The target is a bacterial protein containing the core domain of the adaptor ClpS: MNAIGIPELLERSAHQTQGAGRHRVVIHNNDTTSYEDVIMILIAATGCDTQEAVIETWEAHTFGQANVHFADVSECEDVALVISSIGVRTEVLPEWND

The starting binder is an 81-residue miniprotein: RKKLEELLEFLILAVELLGGRVTVEVEKDSDDLYTIYFVDEESGDYFSFDFEDDDADDLQDEIEYALSENFPNVKFKFKNQ

Computed backbone of the complex, before any changes:
């Protein structure tokens, strides 16, 4: 890619997030949004099948959070926006946390 | 018992969403820990949930009762049969 979106970071390494690592979308337990709504928004936002959405919804309920999507940061931010639209607390984090 | 009621509500929803050809298997992994398997008979795929409850000696019976009452036309299979 010849065009550089520079945010000014002075370093070309700042633009290697696409190649250096993927990001993950994490949803958190939500006491007020129904399981059905969470399952449906996961399918709509990530394109997963119903089985995956069901598992992710229960994991968030049981363990407090679940990883629901892995992609580059821009795609994860788009997914997180869709999921957050129904009130589910959602974060975009690097695929590994150390 | 709140966790059991939440689990049962979720299992009822899961069966409704996956359709009427689901086999449910319950496995006791330790004194407090269970794995509940959902087997989709149409695709042959399965997934599982961990469930932790300190008073779960009746877990299979509770699940069987709740699912049979909500889905009398759905076939359920339990591992200890």
């Amino acid at each position: 890619m010849n065009a550089i979106g520079i945010p000014e970071l002075l370093e070309r390494s700042a633009h290697q997030t696409q190649g250096a690592g993927r990001h993950r979308v994490v949803i958190h337990n939500n006491d007020t949004t129904s399981y059905e709504d969470v399952i449906m928004i996961l399918i709509a936002a990530t394109g997963c099948d119903t089985q995956e959405a069901v598992i992710e919804t229960w994991e968030a309920h049981t363990f407090g959070q679940a990883n629901v999507h892995f992609a580059d940061v821009s795609e994860c931010e788009d997914v997180a926006l869709v999921i957050s639209s129904i009130g589910v607390r959602t974060e975009v984090l690097p695929e590994w946390n150390d | 018992r709140k966790k059991l009621e939440e689990l049962l509500e979720f299992l009822i929803l899961a069966v409704e969403l996956l359709g009427g050809r689901v086999t449910v298997e319950v496995e006791k992994d330790s004194d407090d820990l269970y794995t509940i398997y959902f087997v989709d008979e149409e695709s042959g795929d399965y997934f599982s949930f961990d469930f932790e409850d300190d008073d779960a000696d009746d877990l299979q019976d509770e699940i069987e009762y709740a699912l049979s009452e909500n889905f009398p036309n759905v076939k359920f299979k339990f591992k200890n049969q």

The site is a helical surface of the target, where nonpolar Ile39, Val54 and Ile55 lie among Tyr35, Trp58 and polar residues such as Glu36, Gln51 and His61. The binder meets it with its first helix and third strand. All the structures and effects we discuss come from computer prediction, with nothing measured. Each design is compared with the best so far, which we call the reference.

We begin with Leu17Tyr, which our model estimates diminishes binding. Leu17, in the binder's helix, rests against target Ile39, and with tyrosine there is no reliable pose. A larger ring with a polar tip may be a poor partner for that aliphatic side chain.

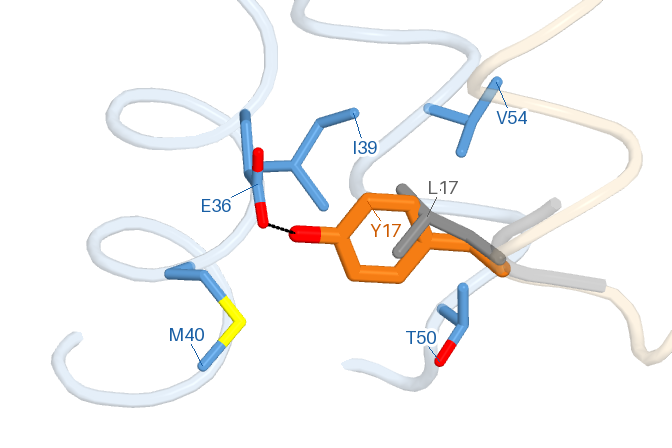
Leu17Tyr near target Ile39 and Val54, with the old side chain gray, the new one orange and target residues blue, as in all the close-ups. Dashes in these pictures mark polar contacts in a single prediction; the discussion ignores those that don't recur across predictions.

With Phe10His, predicted affinity decreases. Phe10, in the same helix, reaches target Tyr35, Val54, Thr57 and Trp58. Histidine keeps a ring, but a smaller, more polar one, probably ill suited to these largely nonpolar surroundings, and the complex becomes uncertain.

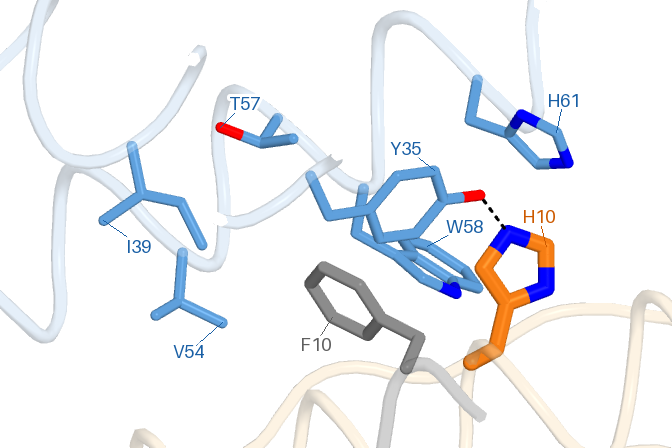
Phe10His among target Tyr35, Val54, Thr57 and Trp58.

We try Leu13His, and binding holds steady, per the model. Leucine touches target Tyr35, Glu36 and Ile39; histidine keeps only Glu36, but hydrogen-bonds to it. Elsewhere, binder Ala14 settles against target Val54, and binder Phe51 against target Trp58. These gains may offset the losses, but a tie leaves the reference unchanged.

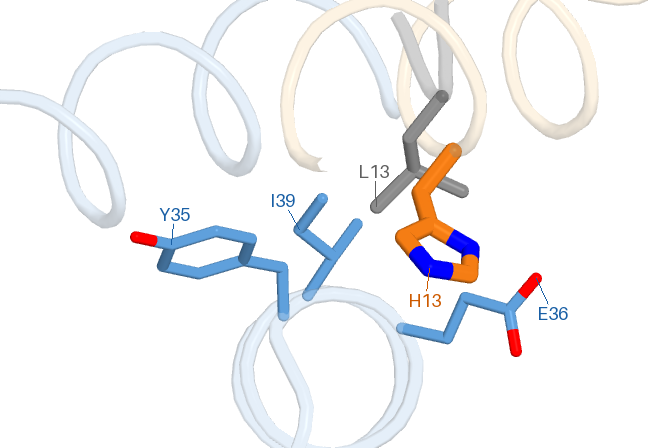
Leu13His beside target Tyr35, Glu36 and Ile39.

Phe10Met is expected to make a poorer binder, and the model cannot place it with confidence. Methionine is nonpolar but flexible. Taken with the histidine result, this suggests that the hollow by target Tyr35 and Trp58 prefers a broad, flat, hydrophobic ring.

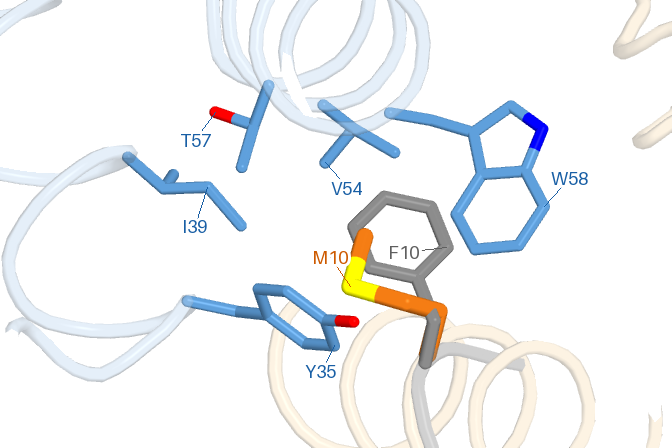
Phe10Met, laid onto the earlier design's pose, near target Tyr35, Val54 and Trp58.

For Leu18Ser, the model estimates weaker binding. Leu18 of the helix leans on target Gln51, and no dependable pose emerges without it. Serine is probably too short to cover the same surface, and it is also less favorable in a helix.

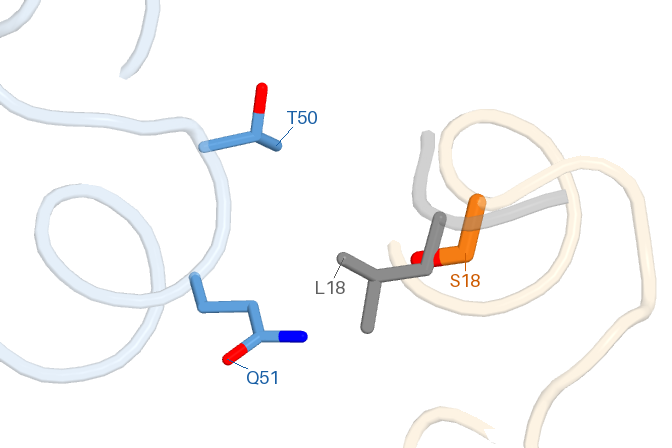
Leu18Ser, laid onto the earlier design's pose, beside target Thr50 and Gln51.

With Ala14Phe, expected affinity falls below the reference. Ala14 only grazes target Val54 from the helix. The mutant has no trustworthy pose, so we can only infer that the gap is too narrow for a ring.

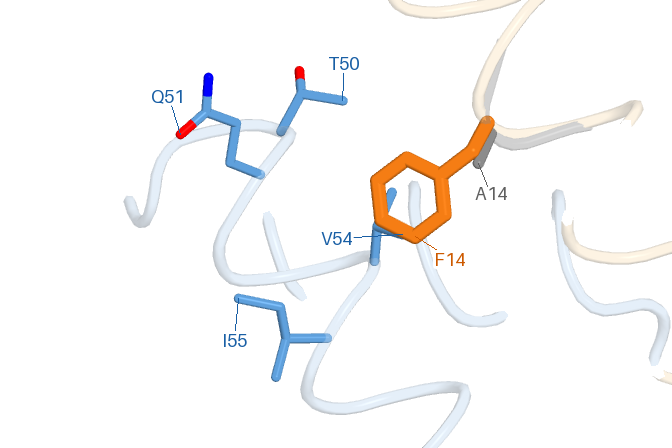
Ala14Phe, laid onto the earlier design's pose, near target Gln51, Val54 and Ile55.

Next is Glu6His/Leu17His, and modelled binding drops. The pair replaces both the helix glutamate that hydrogen-bonds to target His61 and the leucine against target Ile39. The placement becomes unreliable, and either mutation could be responsible.

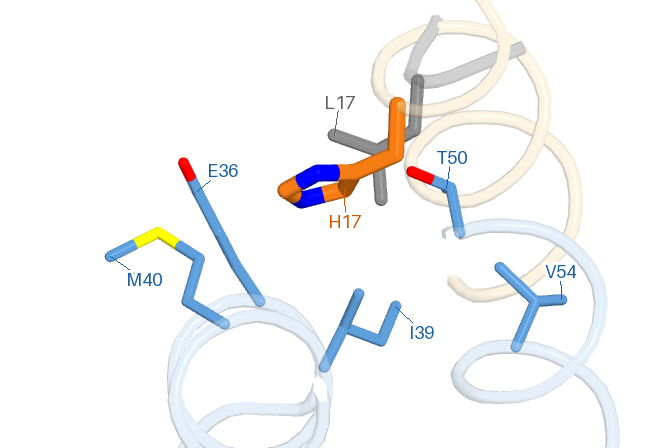
Leu17His near target Glu36, Ile39 and Val54.

Glu6Arg/Leu13Asn is predicted to be a weaker binder than the reference, with no settled pose. Arginine reverses the charge facing target His61, while asparagine puts a short amide beside target Tyr35 and Ile39. We cannot separate their effects.

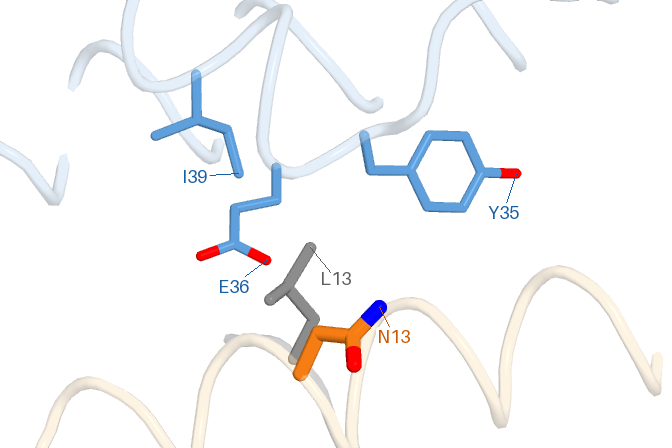
Leu13Asn, laid onto the earlier design's pose, beside target Tyr35, Glu36 and Ile39.

Glu6Gly, our model estimates, reduces binding and leaves the docking uncertain. Here position 6 changes alone. Glycine has no side chain to bond with target His61, which suggests that this contact matters, although glycine may also loosen the helix.

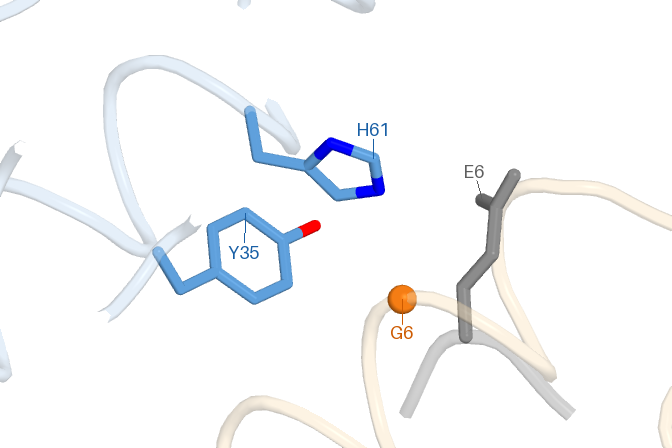
Glu6Gly near target Tyr35 and His61.

On the strand, Phe49Tyr lowers predicted affinity. Phe49 lies against target Val54, Ile55 and Trp58. Tyrosine adds just a hydroxyl, yet no convincing complex remains, perhaps because burying a polar group there is costly.

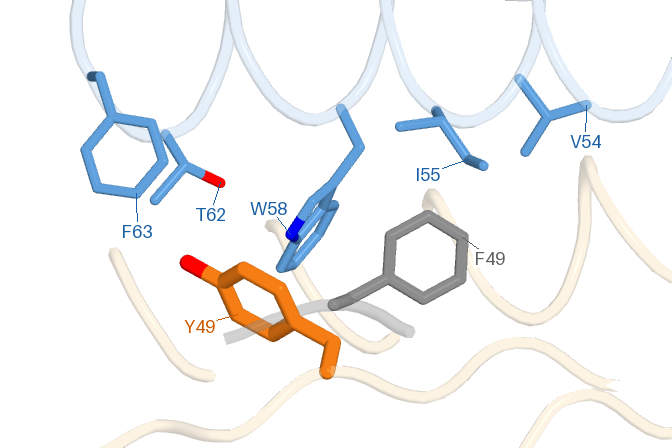
Phe49Tyr facing target Val54, Ile55 and Trp58.

We try Leu7Met/Phe47Lys, and binding stays about level in the model. In the helix, methionine keeps leucine's contact with target Trp58. On the strand, lysine lies along target Gln51 and Ile55 as phenylalanine does, and adds a salt bridge to target Glu52. Binder Phe38 gains a backbone hydrogen bond to target Gln51 and touches target Ile55, while binder Ala14 meets target Val54. The extra contacts bring no net gain, so we keep the reference.

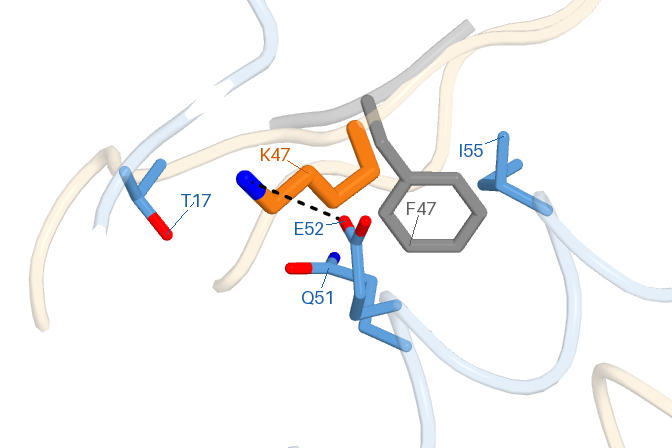
Phe47Lys, with the old binder laid onto the new pose, near target Gln51, Glu52 and Ile55.

Phe49Thr is predicted to bind less well, and its position on the target is unresolved. Threonine suits strands, but it is small and carries a hydroxyl, so it probably covers target Val54, Ile55 and Trp58 poorly.

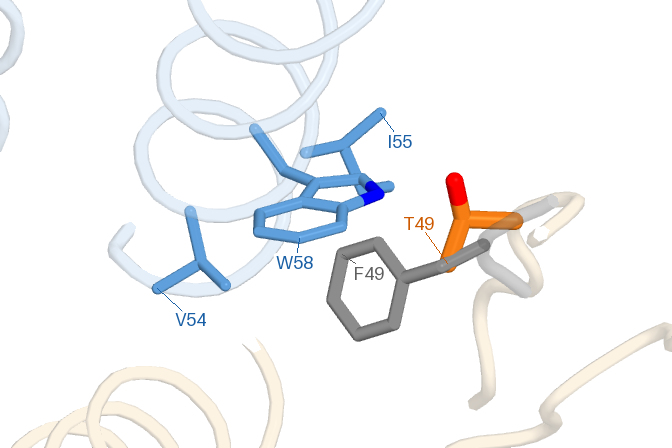
Phe49Thr, laid onto the earlier design's pose, facing target Val54, Ile55 and Trp58.

Our model estimates that Arg1Asp boosts binding, and this design becomes the reference. Neither residue at the binder's tip makes a lasting contact with the target, so contacts do not explain the gain. An acidic residue just ahead of a helix can stabilize it, but that is conjecture here.

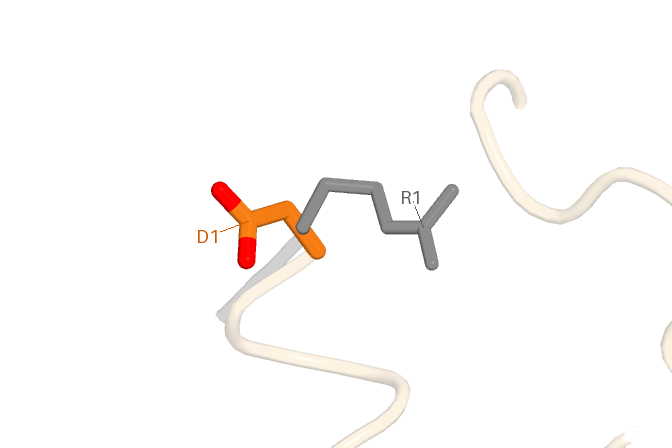
Arg1Asp, with no target residue close enough to be drawn.

With Phe49Leu/Asp50Pro, predicted affinity increases greatly, and we carry both strand mutations forward. In the Arg1Asp design, Phe49 touches only target Trp58; leucine reaches target Ile55 as well. Proline keeps the backbone hydrogen bond from position 50 to target Trp58, and lays its ring against both Trp58 and target Phe63. Binder Phe10 also picks up target Ile39. Trading a charge for a nonpolar ring plausibly suits this aromatic patch, though the credit belongs to the pair.

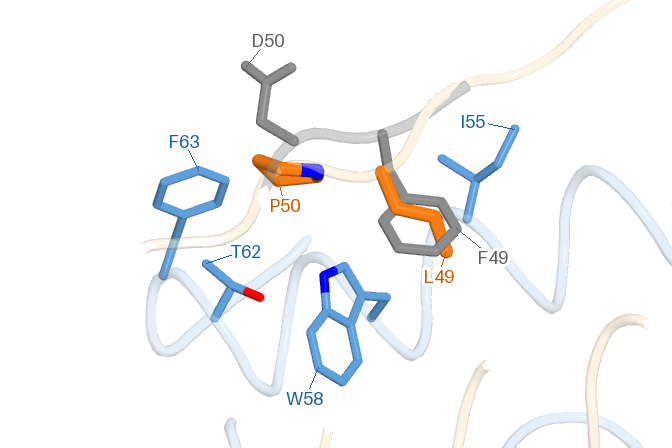
Phe49Leu/Asp50Pro against target Ile55, Trp58 and Phe63.

We try Glu6Asp/Phe10Ala, and binding drops steeply, per the model, with no credible pose. Aspartate shortens the reach toward target His61, and alanine removes a ring that touches target Tyr35, Ile39, Val54, Thr57 and Trp58. Earlier results at both positions make either a plausible cause.

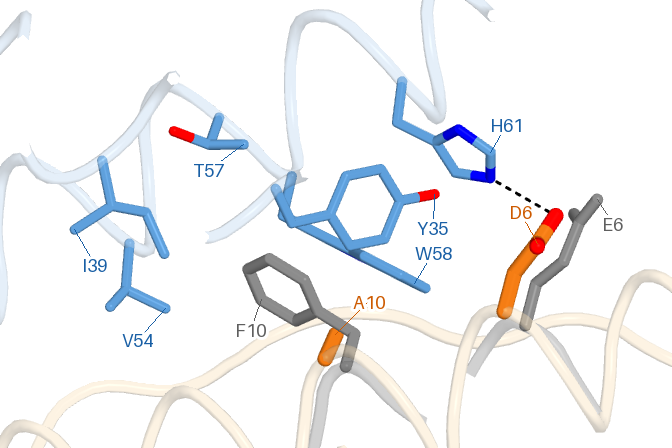
Glu6Asp/Phe10Ala near target Tyr35, Val54, Trp58 and His61.

Leu18Phe/Pro50Asp is expected to be a far poorer binder. Phenylalanine keeps leucine's contacts with target Thr50 and Gln51 and adds target Val54. Aspartate retains the backbone hydrogen bond to target Trp58, but loses proline's close fit against Trp58 and target Phe63. This is consistent with proline being valuable, although the larger residue at 18 could also hurt.

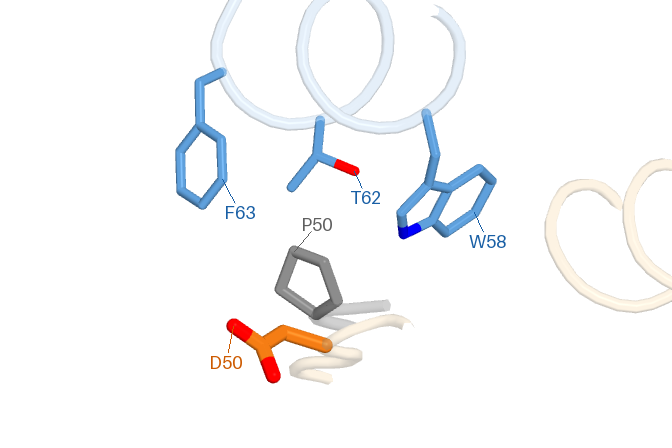
Pro50Asp beside target Trp58, Thr62 and Phe63.

For Leu49Gln, the model estimates a large loss of binding. Glutamine still touches target Trp58 but lets go of target Ile55. Binder Pro50 also loses its ring contact with target Trp58, and binder Phe10 parts from target Ile39. As with tyrosine and threonine, a polar group seems unwelcome here, and it may unsettle the neighboring contacts.

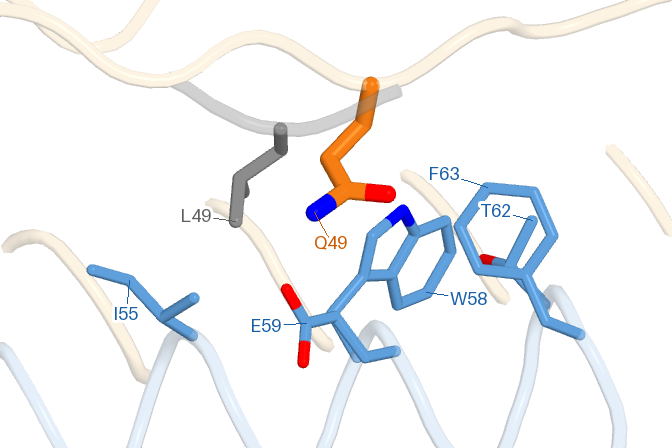
Leu49Gln near target Ile55, Trp58 and Glu59.

With Leu49Ile, predicted affinity increases, giving a new reference. Isoleucine keeps target Trp58 but loses target Ile55, while binder Phe10 loses target Ile39 and binder Leu18 loses target Thr50 and Gln51. The contacts therefore do not explain the gain. Isoleucine is wholly nonpolar, and its branching favors a strand, which may help.

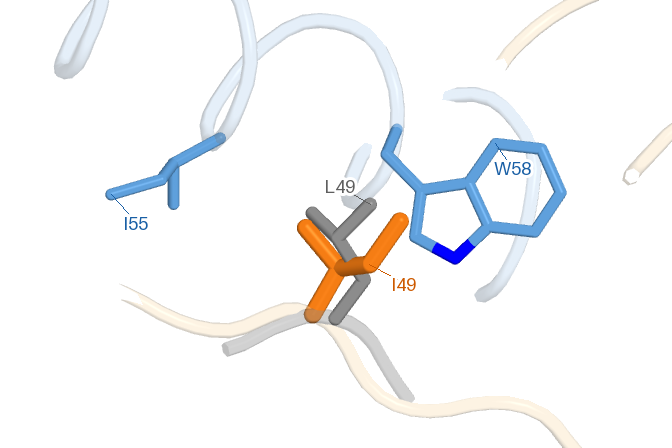
Leu49Ile beside target Ile55 and Trp58.

That design is the best overall. It carries Arg1Asp/Phe49Ile/Asp50Pro relative to the start, and is predicted to bind far better, with a confidently modelled interface.

Its sequence is: DKKLEELLEFLILAVELLGGRVTVEVEKDSDDLYTIYFVDEESGDYFSIPFEDDDADDLQDEIEYALSENFPNVKFKFKNQ

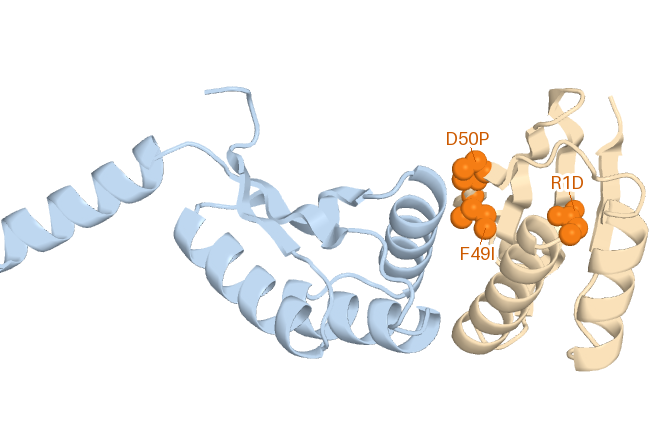
The final complex, with the target pale blue, the binder pale orange and side chains that differ from the start as orange spheres.

So what does this target want? The predictions favor nonpolar cover around target Trp58, supplied by binder Leu7, Phe10, Ile49 and Pro50. They favor phenylalanine at 10, where histidine and methionine both fall short, and a hydrophobic residue at 49, with isoleucine ahead of leucine. Proline at 50, tested only alongside other mutations, appears to suit target Trp58 and Phe63 while preserving the backbone hydrogen bond.

Along the helix, they favor glutamate at 6 for target His61, a small residue at 14 against target Val54, and leucine at 17, by target Ile39, and at 18. Aspartate is preferred to arginine at 1, away from the interface. There is some latitude too: 13 accepts histidine, and 7 and 47 accept methionine and lysine together. What the predictions advise against is a polar group at 49, a bulky ring at 14 or 17, and cutting back the side chains at 6, 10 or 18.